# Designing a nanobody against a Microviridae nonstructural protein

The target, a nonstructural protein from unclassified Microviridae (possibly one domain of it): MKTWNVRDQTDTTLATTLARTYKEIEATYKHVRTAATIEDAEFYIDMVFRKKAFANDIEMEQIRRRINNGEEE

The starting nanobody: QVQLQESGGGLVQAGGSLRLSCAASERTYRFNDVGWFRQAPGREREFLAQINFIEGTTYYAESVKDRTTISRDNAKNTVYLEMNNLNADDTGIYFCAATELGVLRDNGNADYWGQGTQVTVSS

Predicted structure:
């Protein structure tokens, strides 16, 4: 089993993980700009894409929970 | 094809220290978090510590934070766990684990696991 699953996380964990992921995206861009080889730059660019997709997954889960809580009220 | 290999387990006397290593088969820059869990027989797996690859920040389980240190050596693709003042409750199998994207401390969500190394604390 390899997948960290947003649906299994608490609201607090989603929020803290999202904030951390945004900080990591910024830090990863710095690595892209300072990479000494094309291979390293490609590695960090790929990492940025994957982290952005992950942040999007977290945000969608937060939205889904907010909508579902409204429906239960 | 990422593989994690623990080493440094074995028999340790109470009051002593353990020093575990986790070597990765590839650059640790592919991981988001790398860290350690342990499991005693008949108990649930317990998170101990993690280190974030990009930021270098550390996070420790409250129960062990006063006596535990996680560190990394990127040149060797290795993460280390030191734990001091060991007692019988520290006996168990110690696992290295990693995530590519998620937070490691939420047990059961790691993308990669080592085989584990036994640590036994004698009195």
């Amino acid at each position: 089993m390899k997948t960290w699953n947003v649906r299994d996380q608490t609201d607090t964990t989603l929020a803290t993980t999202l904030a951390r992921t945004y900080k990591e995206i910024e830090a990863t861009y710095k690595h892209v700009r300072t990479a000494a080889t094309i291979e390293d730059a490609e590695f960090y660019i790929d990492m940025v894409f994957r982290k952005k997709a992950f942040a999007n997954d977290i945000e969608m889960e937060q939205i889904r929970r907010r909508i579902n809580n409204g429906e239960e009220e | 094809q990422v593989q994690l290999q623990e080493s440094g387990g074995g028999l340790v006397q109470a009051g002593g220290s353990l020093r575990l290593s986790c070597a990765a088969s590839e650059r640790t820059y592919r991981f988001n978090d790398v860290g350690w869990f342990r499991q005693a027989p008949g108990r649930e797996r317990e998170f101990l510590a993690q280190i974030n690859f990009i930021e270098g920040t550390t996070y420790y389980a409250e129960s062990v934070k006063d006596r535990t240190t996680i560190s990394r050596d990127n040149a060797k693709n290795t993460v280390y766990l030191e734990m001091n003042n060991l007692n019988a409750d520290d006996t168990g199998i110690y696992f290295c684990a990693a995530t590519e994207l998620g937070v490691l401390r939420d047990n059961g969500n790691a993308d990669y696991w080592g085989q584990g190394t036994q640590v036994t604390v004698s009195s």

The site is mostly helical, mixing the target's charged Arg20, Glu24, Asp40, Arg50 and Lys51 with its aromatic Phe43, Phe54 and, on a loop, Trp4. All three of the nanobody's binding loops (CDRs) reach it. Numbering is sequential along each chain, and mutations are always in the nanobody. Every structure and binding outcome here is a computer prediction, not a measurement.

## Trial 1

What comes of leucine in place of Glu55, isoleucine in place of Leu101 and proline in place of Val103? CDR2's Glu55 grazes the target's Lys23, Glu24 and Ala27. In CDR3, Leu101 rests on the target's Arg50, Lys51 and Phe54, while Val103 meets Thr17 and hydrogen-bonds through its backbone to Trp4.

The design is predicted to bind better, and all three mutations carry forward. Leu55 packs on the target's Lys23 and Glu24, Ile101 on Arg50 and Phe54, and Pro103 on Trp4, Thr17 and Phe54. The nanobody's Glu100 gains a salt bridge to the target's Arg50. Added nonpolar contact may outweigh lost backbone hydrogen bonds.

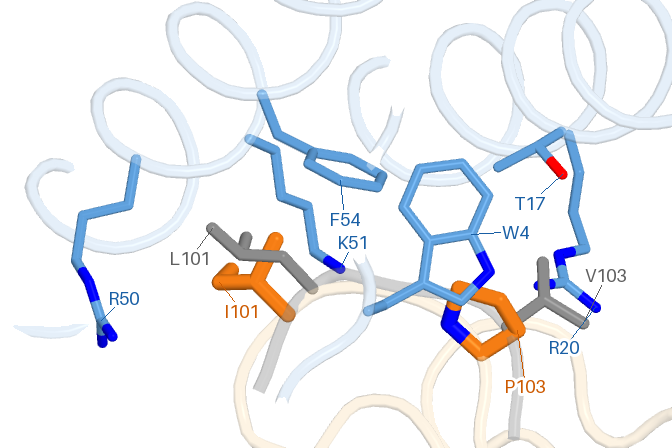
Isoleucine at 101 and proline at 103 near the target's Trp4, Arg50 and Phe54, with old side chains gray, new ones orange and target residues blue. Throughout, dashed lines are the polar contacts of just the one model drawn; the text follows the consensus of the predictions, so the two can differ.

## Trial 2

How about glutamate in place of CDR1's Asp33, now barely reaching the target's Arg20, and lysine in place of CDR3's Gly108, which skims its Lys2?

This is a predicted gain, and both mutations stay. Lys108 has no steady partner and Glu33 sits near the target's like-charged Glu24, so the contacts do not explain it.

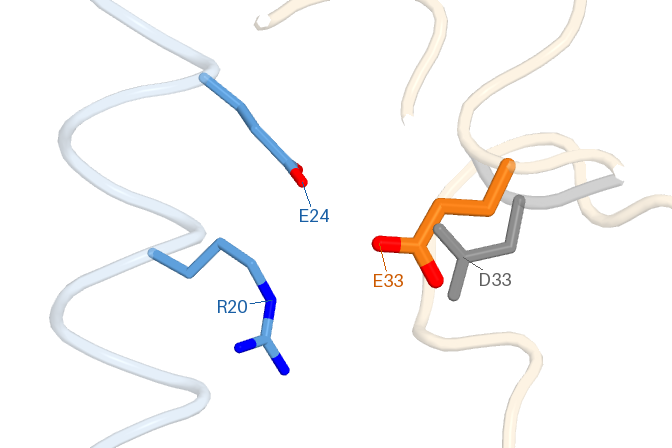
Glutamate at 33 with the target's Arg20 and Glu24.

## Trial 3

What follows from glutamate in place of Asn52, leucine in place of Ile101 and alanine in place of Pro103? CDR2's Asn52 hydrogen-bonds to the target's Glu24; the other two cover its Trp4, Arg50, Lys51 and Phe54.

Predicted binding is far worse than for the best design so far. The pose shifts, Glu52 bridges to the target's Lys51 but crowds Glu24, and Ala103 hardly reaches Trp4. Charge repulsion and lost packing are plausible causes.

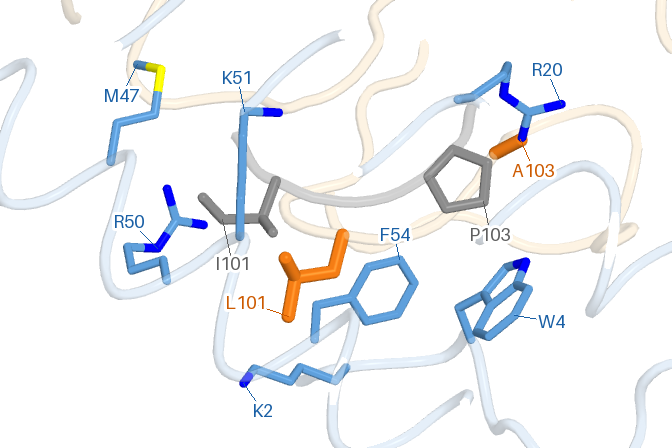
Leucine at 101 and alanine at 103 with the target's Trp4, Arg50 and Phe54.

## Trial 4

What about threonine in place of Asn32, isoleucine in place of Leu55 and asparagine in place of Pro103? The originals respectively hydrogen-bond to the target's Lys51, lie against Lys23 and Glu24, and press on Trp4 and Phe54.

The result is a predicted loss. Thr32 and Ile55 preserve their contacts, but polar Asn103 leaves the aromatic rings, making it the likeliest cause.

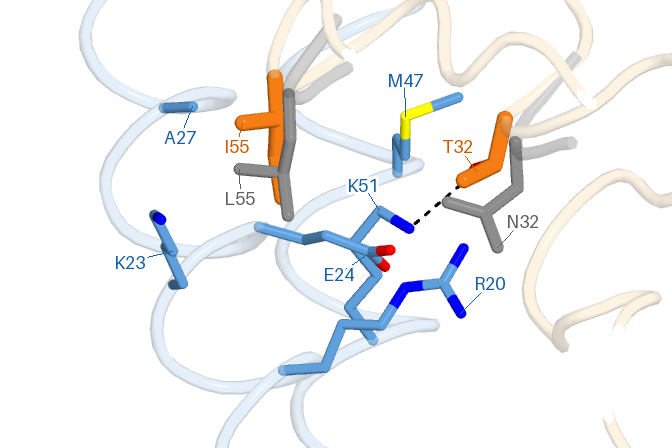
Threonine at 32 and isoleucine at 55 with the target's Lys23, Glu24 and Lys51.

## Trial 5

How does CDR2 take tyrosine in place of Asn52 and isoleucine in place of Leu55? Both originals contact the target's Glu24, and Leu55 also its Lys23.

The pair is predicted to destabilize the complex greatly. Tyr52 leans on the target's Arg20 without the Glu24 hydrogen bond, and Ile55 loses Lys23. The ring may be too bulky here.

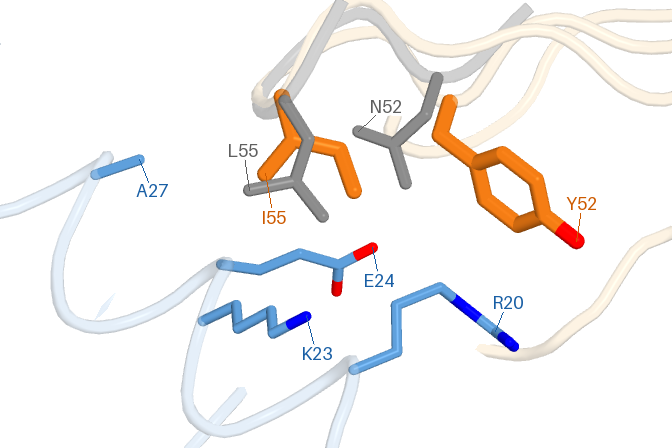
Tyrosine at 52 and isoleucine at 55 with the target's Arg20, Lys23 and Glu24.

## Trial 6

What happens in CDR1 with lysine in place of Arg27, which salt-bridges to the target's Asp40, and asparagine in place of Arg30, which lies on its Phe43?

The design is predicted to bind worse. Asn30 still meets the target's Phe43, but Lys27 finds no lasting partner, suggesting that arginine's reach matters as well as its charge.

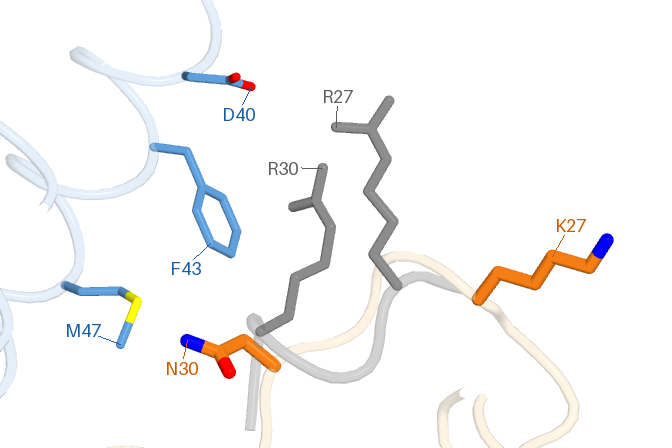
Lysine at 27 and asparagine at 30 with the target's Asp40 and Phe43.

## Trial 7

What of threonine in place of Tyr29 and valine in place of both Leu55 and Ile101? Tyr29 hydrogen-bonds to the target's Asp40 and packs on Phe43 and Tyr44; Leu55 covers its Lys23 and Glu24, and Ile101 its Arg50, Lys51 and Phe54.

A large predicted loss follows. Thr29 retains only the target's Phe43, Val55 loses Lys23 and Val101 loses Lys51. The smaller side chains probably leave gaps.

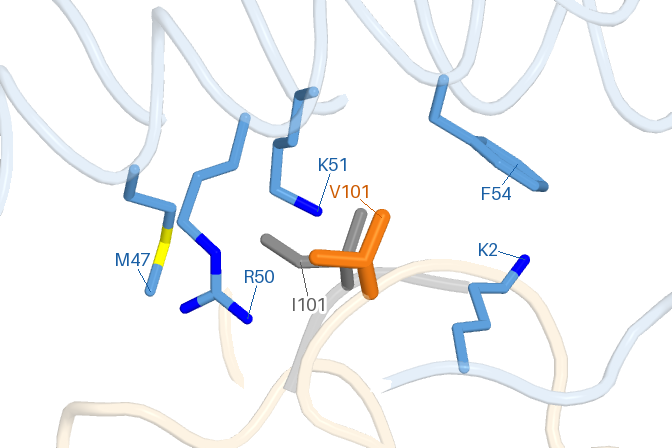
Valine at 101 with the target's Arg50, Lys51 and Phe54.

## Trial 8

How does CDR3 respond to leucine in place of Asn107, tyrosine in place of Asn109 and glycine in place of Asp111? The asparagines touch the target's Trp4 and Thr3 respectively; Asp111 has no regular partner.

The mutations are predicted to destabilize the complex. Leu107 keeps the target's Trp4, but Tyr109 only brushes Lys2 and Thr3. The nanobody's Pro103 loses Trp4, perhaps the real cost.

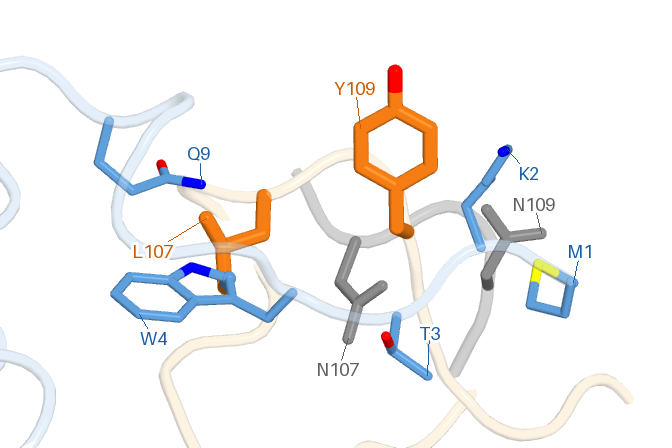
Leucine at 107 and tyrosine at 109 with the target's Lys2, Thr3 and Trp4.

## Trial 9

What results from aspartate in place of Glu100, which salt-bridges to the target's Arg50, and glycine in place of the unengaged Lys108?

Predicted binding is about the same, and neither mutation is kept. The shorter Asp100 barely reaches the target's Arg50, so the bridge appears dispensable.

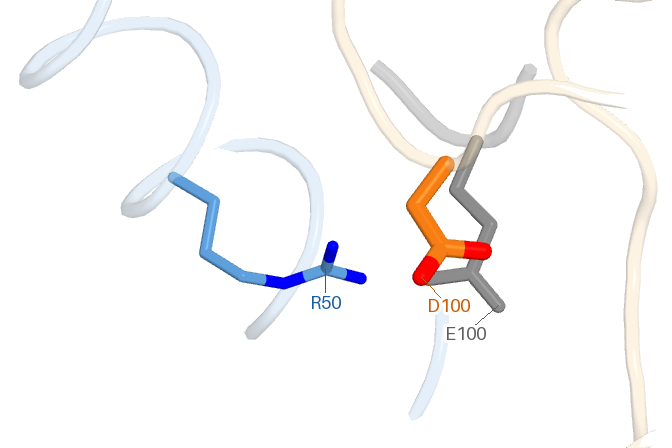
Aspartate at 100 with the target's Arg50.

## Trial 10

What about isoleucine in place of Thr28, aspartate in place of Glu33 and glutamate in place of Leu55? Thr28 has no steady contact, Glu33 neighbors the target's Glu24, and Leu55 rests on its Lys23 and Glu24.

The design is predicted to bind far worse. Ile28 stays unengaged and Asp33 bridges to the target's Arg20, but Glu55 only skims the helix. Losing leucine's packing probably outweighs the bridge.

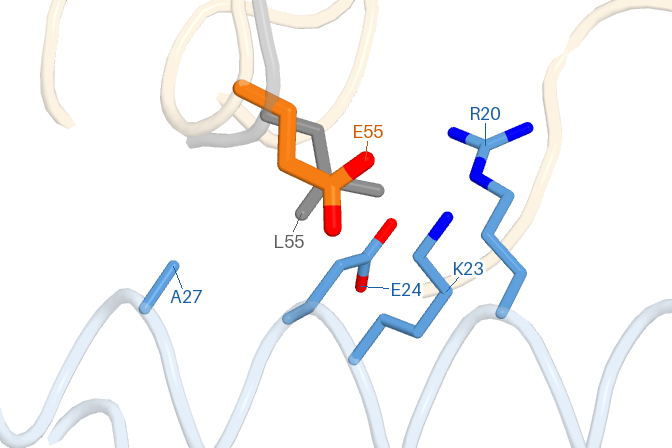
Glutamate at 55 with the target's Lys23, Glu24 and Ala27.

## Trial 11

What happens with glutamate in place of Leu55 and leucine in place of Ile101? These positions cover the target's Lys23 and Glu24, and its Arg50, Lys51 and Phe54, respectively.

The predicted loss is large. Glu55 again makes scant contact, Leu101 misses the target's Arg50, and the nanobody's Pro103 leaves Phe54. Both patches seem to loosen.

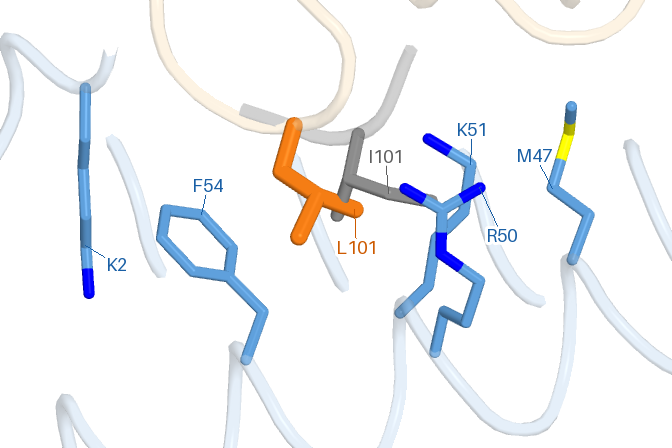
Leucine at 101 with the target's Arg50, Lys51 and Phe54.

## Trial 12

How does phenylalanine fare in place of both Tyr29 and Arg30? Both touch the target's Phe43, and Tyr29 also its Asp40 and Tyr44.

Predicted binding is essentially unchanged, and the best design so far stands. Phe29 makes only glancing contact, while Phe30 packs on the target's Phe43, possibly compensating.

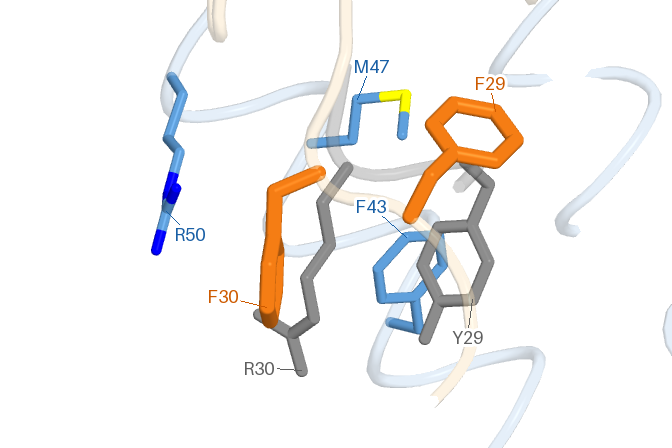
Phenylalanines at 29 and 30 with the target's Phe43 and Met47, the old binder overlaid on the new pose.

## Trial 13

What comes of valine in place of Leu55, glutamine in place of Glu100 and asparagine in place of Asp111? Leu55 meets the target's Lys23 and Glu24, Glu100 pairs with its Arg50, and Asp111 is unengaged.

This design is predicted to bind worse. Val55 loses the target's Lys23 and Gln100 the salt bridge. Since trial 9 tolerates losing that bridge, valine is the stronger suspect.

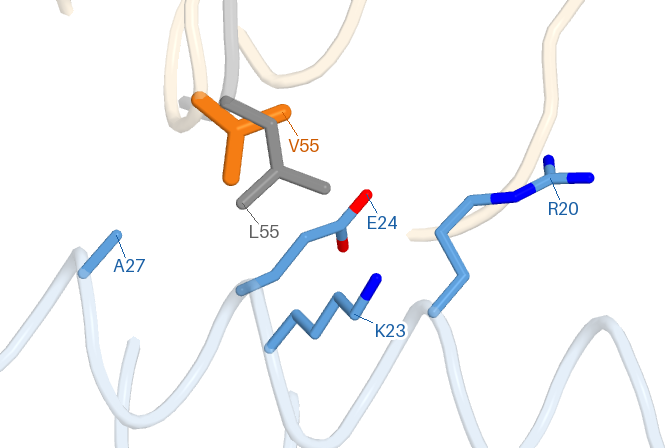
Valine at 55 with the target's Lys23 and Glu24.

## Trial 14

What about alanine in place of both Arg30 and Glu33, and aspartate in place of Asn109? The originals sit by the target's Phe43, Glu24 and Thr3, respectively.

The outcome is a predicted loss. Ala30 still touches the target's Phe43, Ala33 has no steady contact, and Asp109 meets Trp4 as the nanobody's Asn107 leaves it. No clear cause emerges.

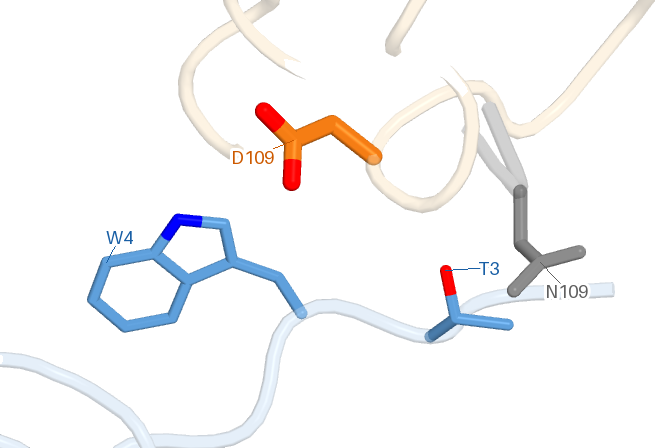
Aspartate at 109 with the target's Thr3 and Trp4, the old binder overlaid on the new pose.

## Trial 15

What follows from phenylalanine in place of Tyr29, threonine in place of Glu33 and tyrosine in place of Asp111? Tyr29 contacts the target's Asp40, Phe43 and Tyr44, Glu33 lies near its Glu24, and Asp111 is unengaged.

The trio is predicted to destabilize the complex sharply. Tyr111 reaches the target's Thr3, but Phe29 and Thr33 lack partners, and the nanobody's Pro103 loses Phe54. Given trial 12, Phe29 alone is an unlikely explanation.

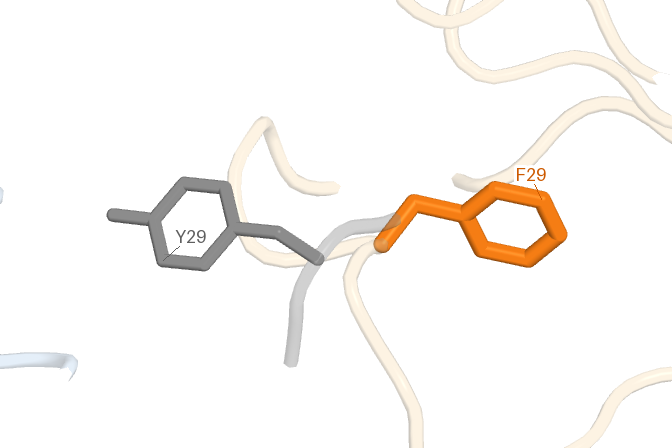
Phenylalanine at 29, with the old binder overlaid on the new pose and no target residue near enough to draw.

## Trial 16

What happens with aspartate in place of CDR2's Gly56 and glycine in place of both Asp106 and Lys108? None steadily touches the target.

The design is predicted to bind better, and all three mutations stay. The new residues also lack partners, but the nanobody's Ile54 gains packing and a backbone hydrogen bond with the target's His31. The benefit may be indirect, through loop shape.

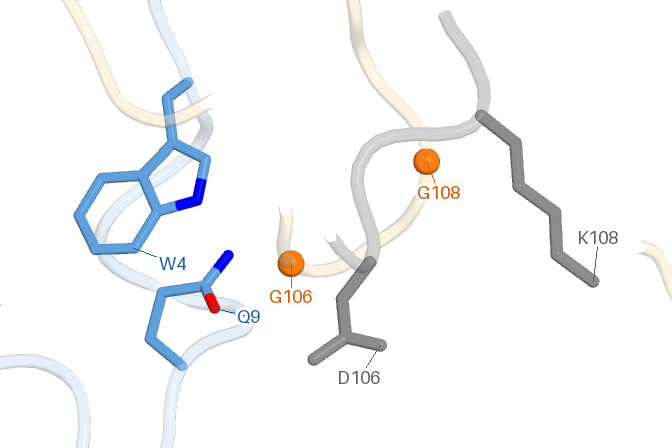
Glycines at 106 and 108 with the target's Trp4 and Gln9.

## What this target wants

Trial 16 gives the best design overall: QVQLQESGGGLVQAGGSLRLSCAASERTYRFNEVGWFRQAPGREREFLAQINFILDTTYYAESVKDRTTISRDNAKNTVYLEMNNLNADDTGIYFCAATEIGPLRGNGNADYWGQGTQVTVSS

It is predicted to bind far better than the start, with moderate confidence in the modelled interface.

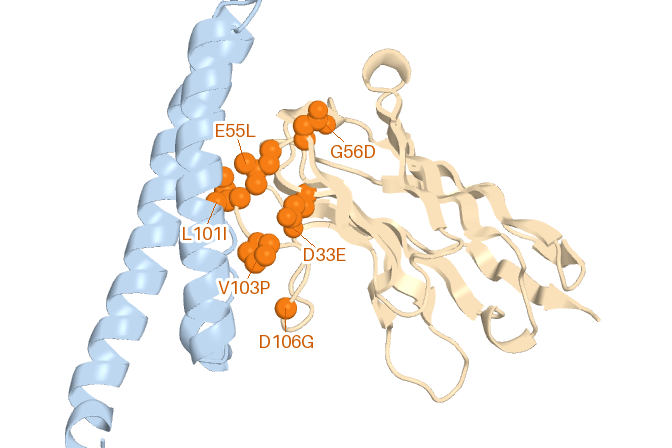
The final complex, target pale blue and nanobody pale orange, with side chains that differ from the start as orange spheres.

No mutation is tested alone, so individual credit is inferred. The predictions favor nonpolar packing: Leu55 along the carbon chains of the target's Lys23 and Glu24, Ile101 against its Arg50, Lys51 and Phe54, and Pro103 against its Trp4 and Phe54. The nanobody's Ile54, never varied, adds packing around the target's Ala27 and Met47.

Among the nanobody's polar residues, they favor Arg27 reaching the target's Asp40, compact, neutral Asn52 bonding to Glu24, and a hydrogen-bonding side chain at 32 for Lys51. Glu33 is also favored, for unclear reasons, while positions 100 and 108 appear tolerant.

They argue against charged or beta-branched residues at nanobody position 55, acidic or bulky ones at 52, leucine or valine at 101, and replacing Pro103 with alanine or asparagine.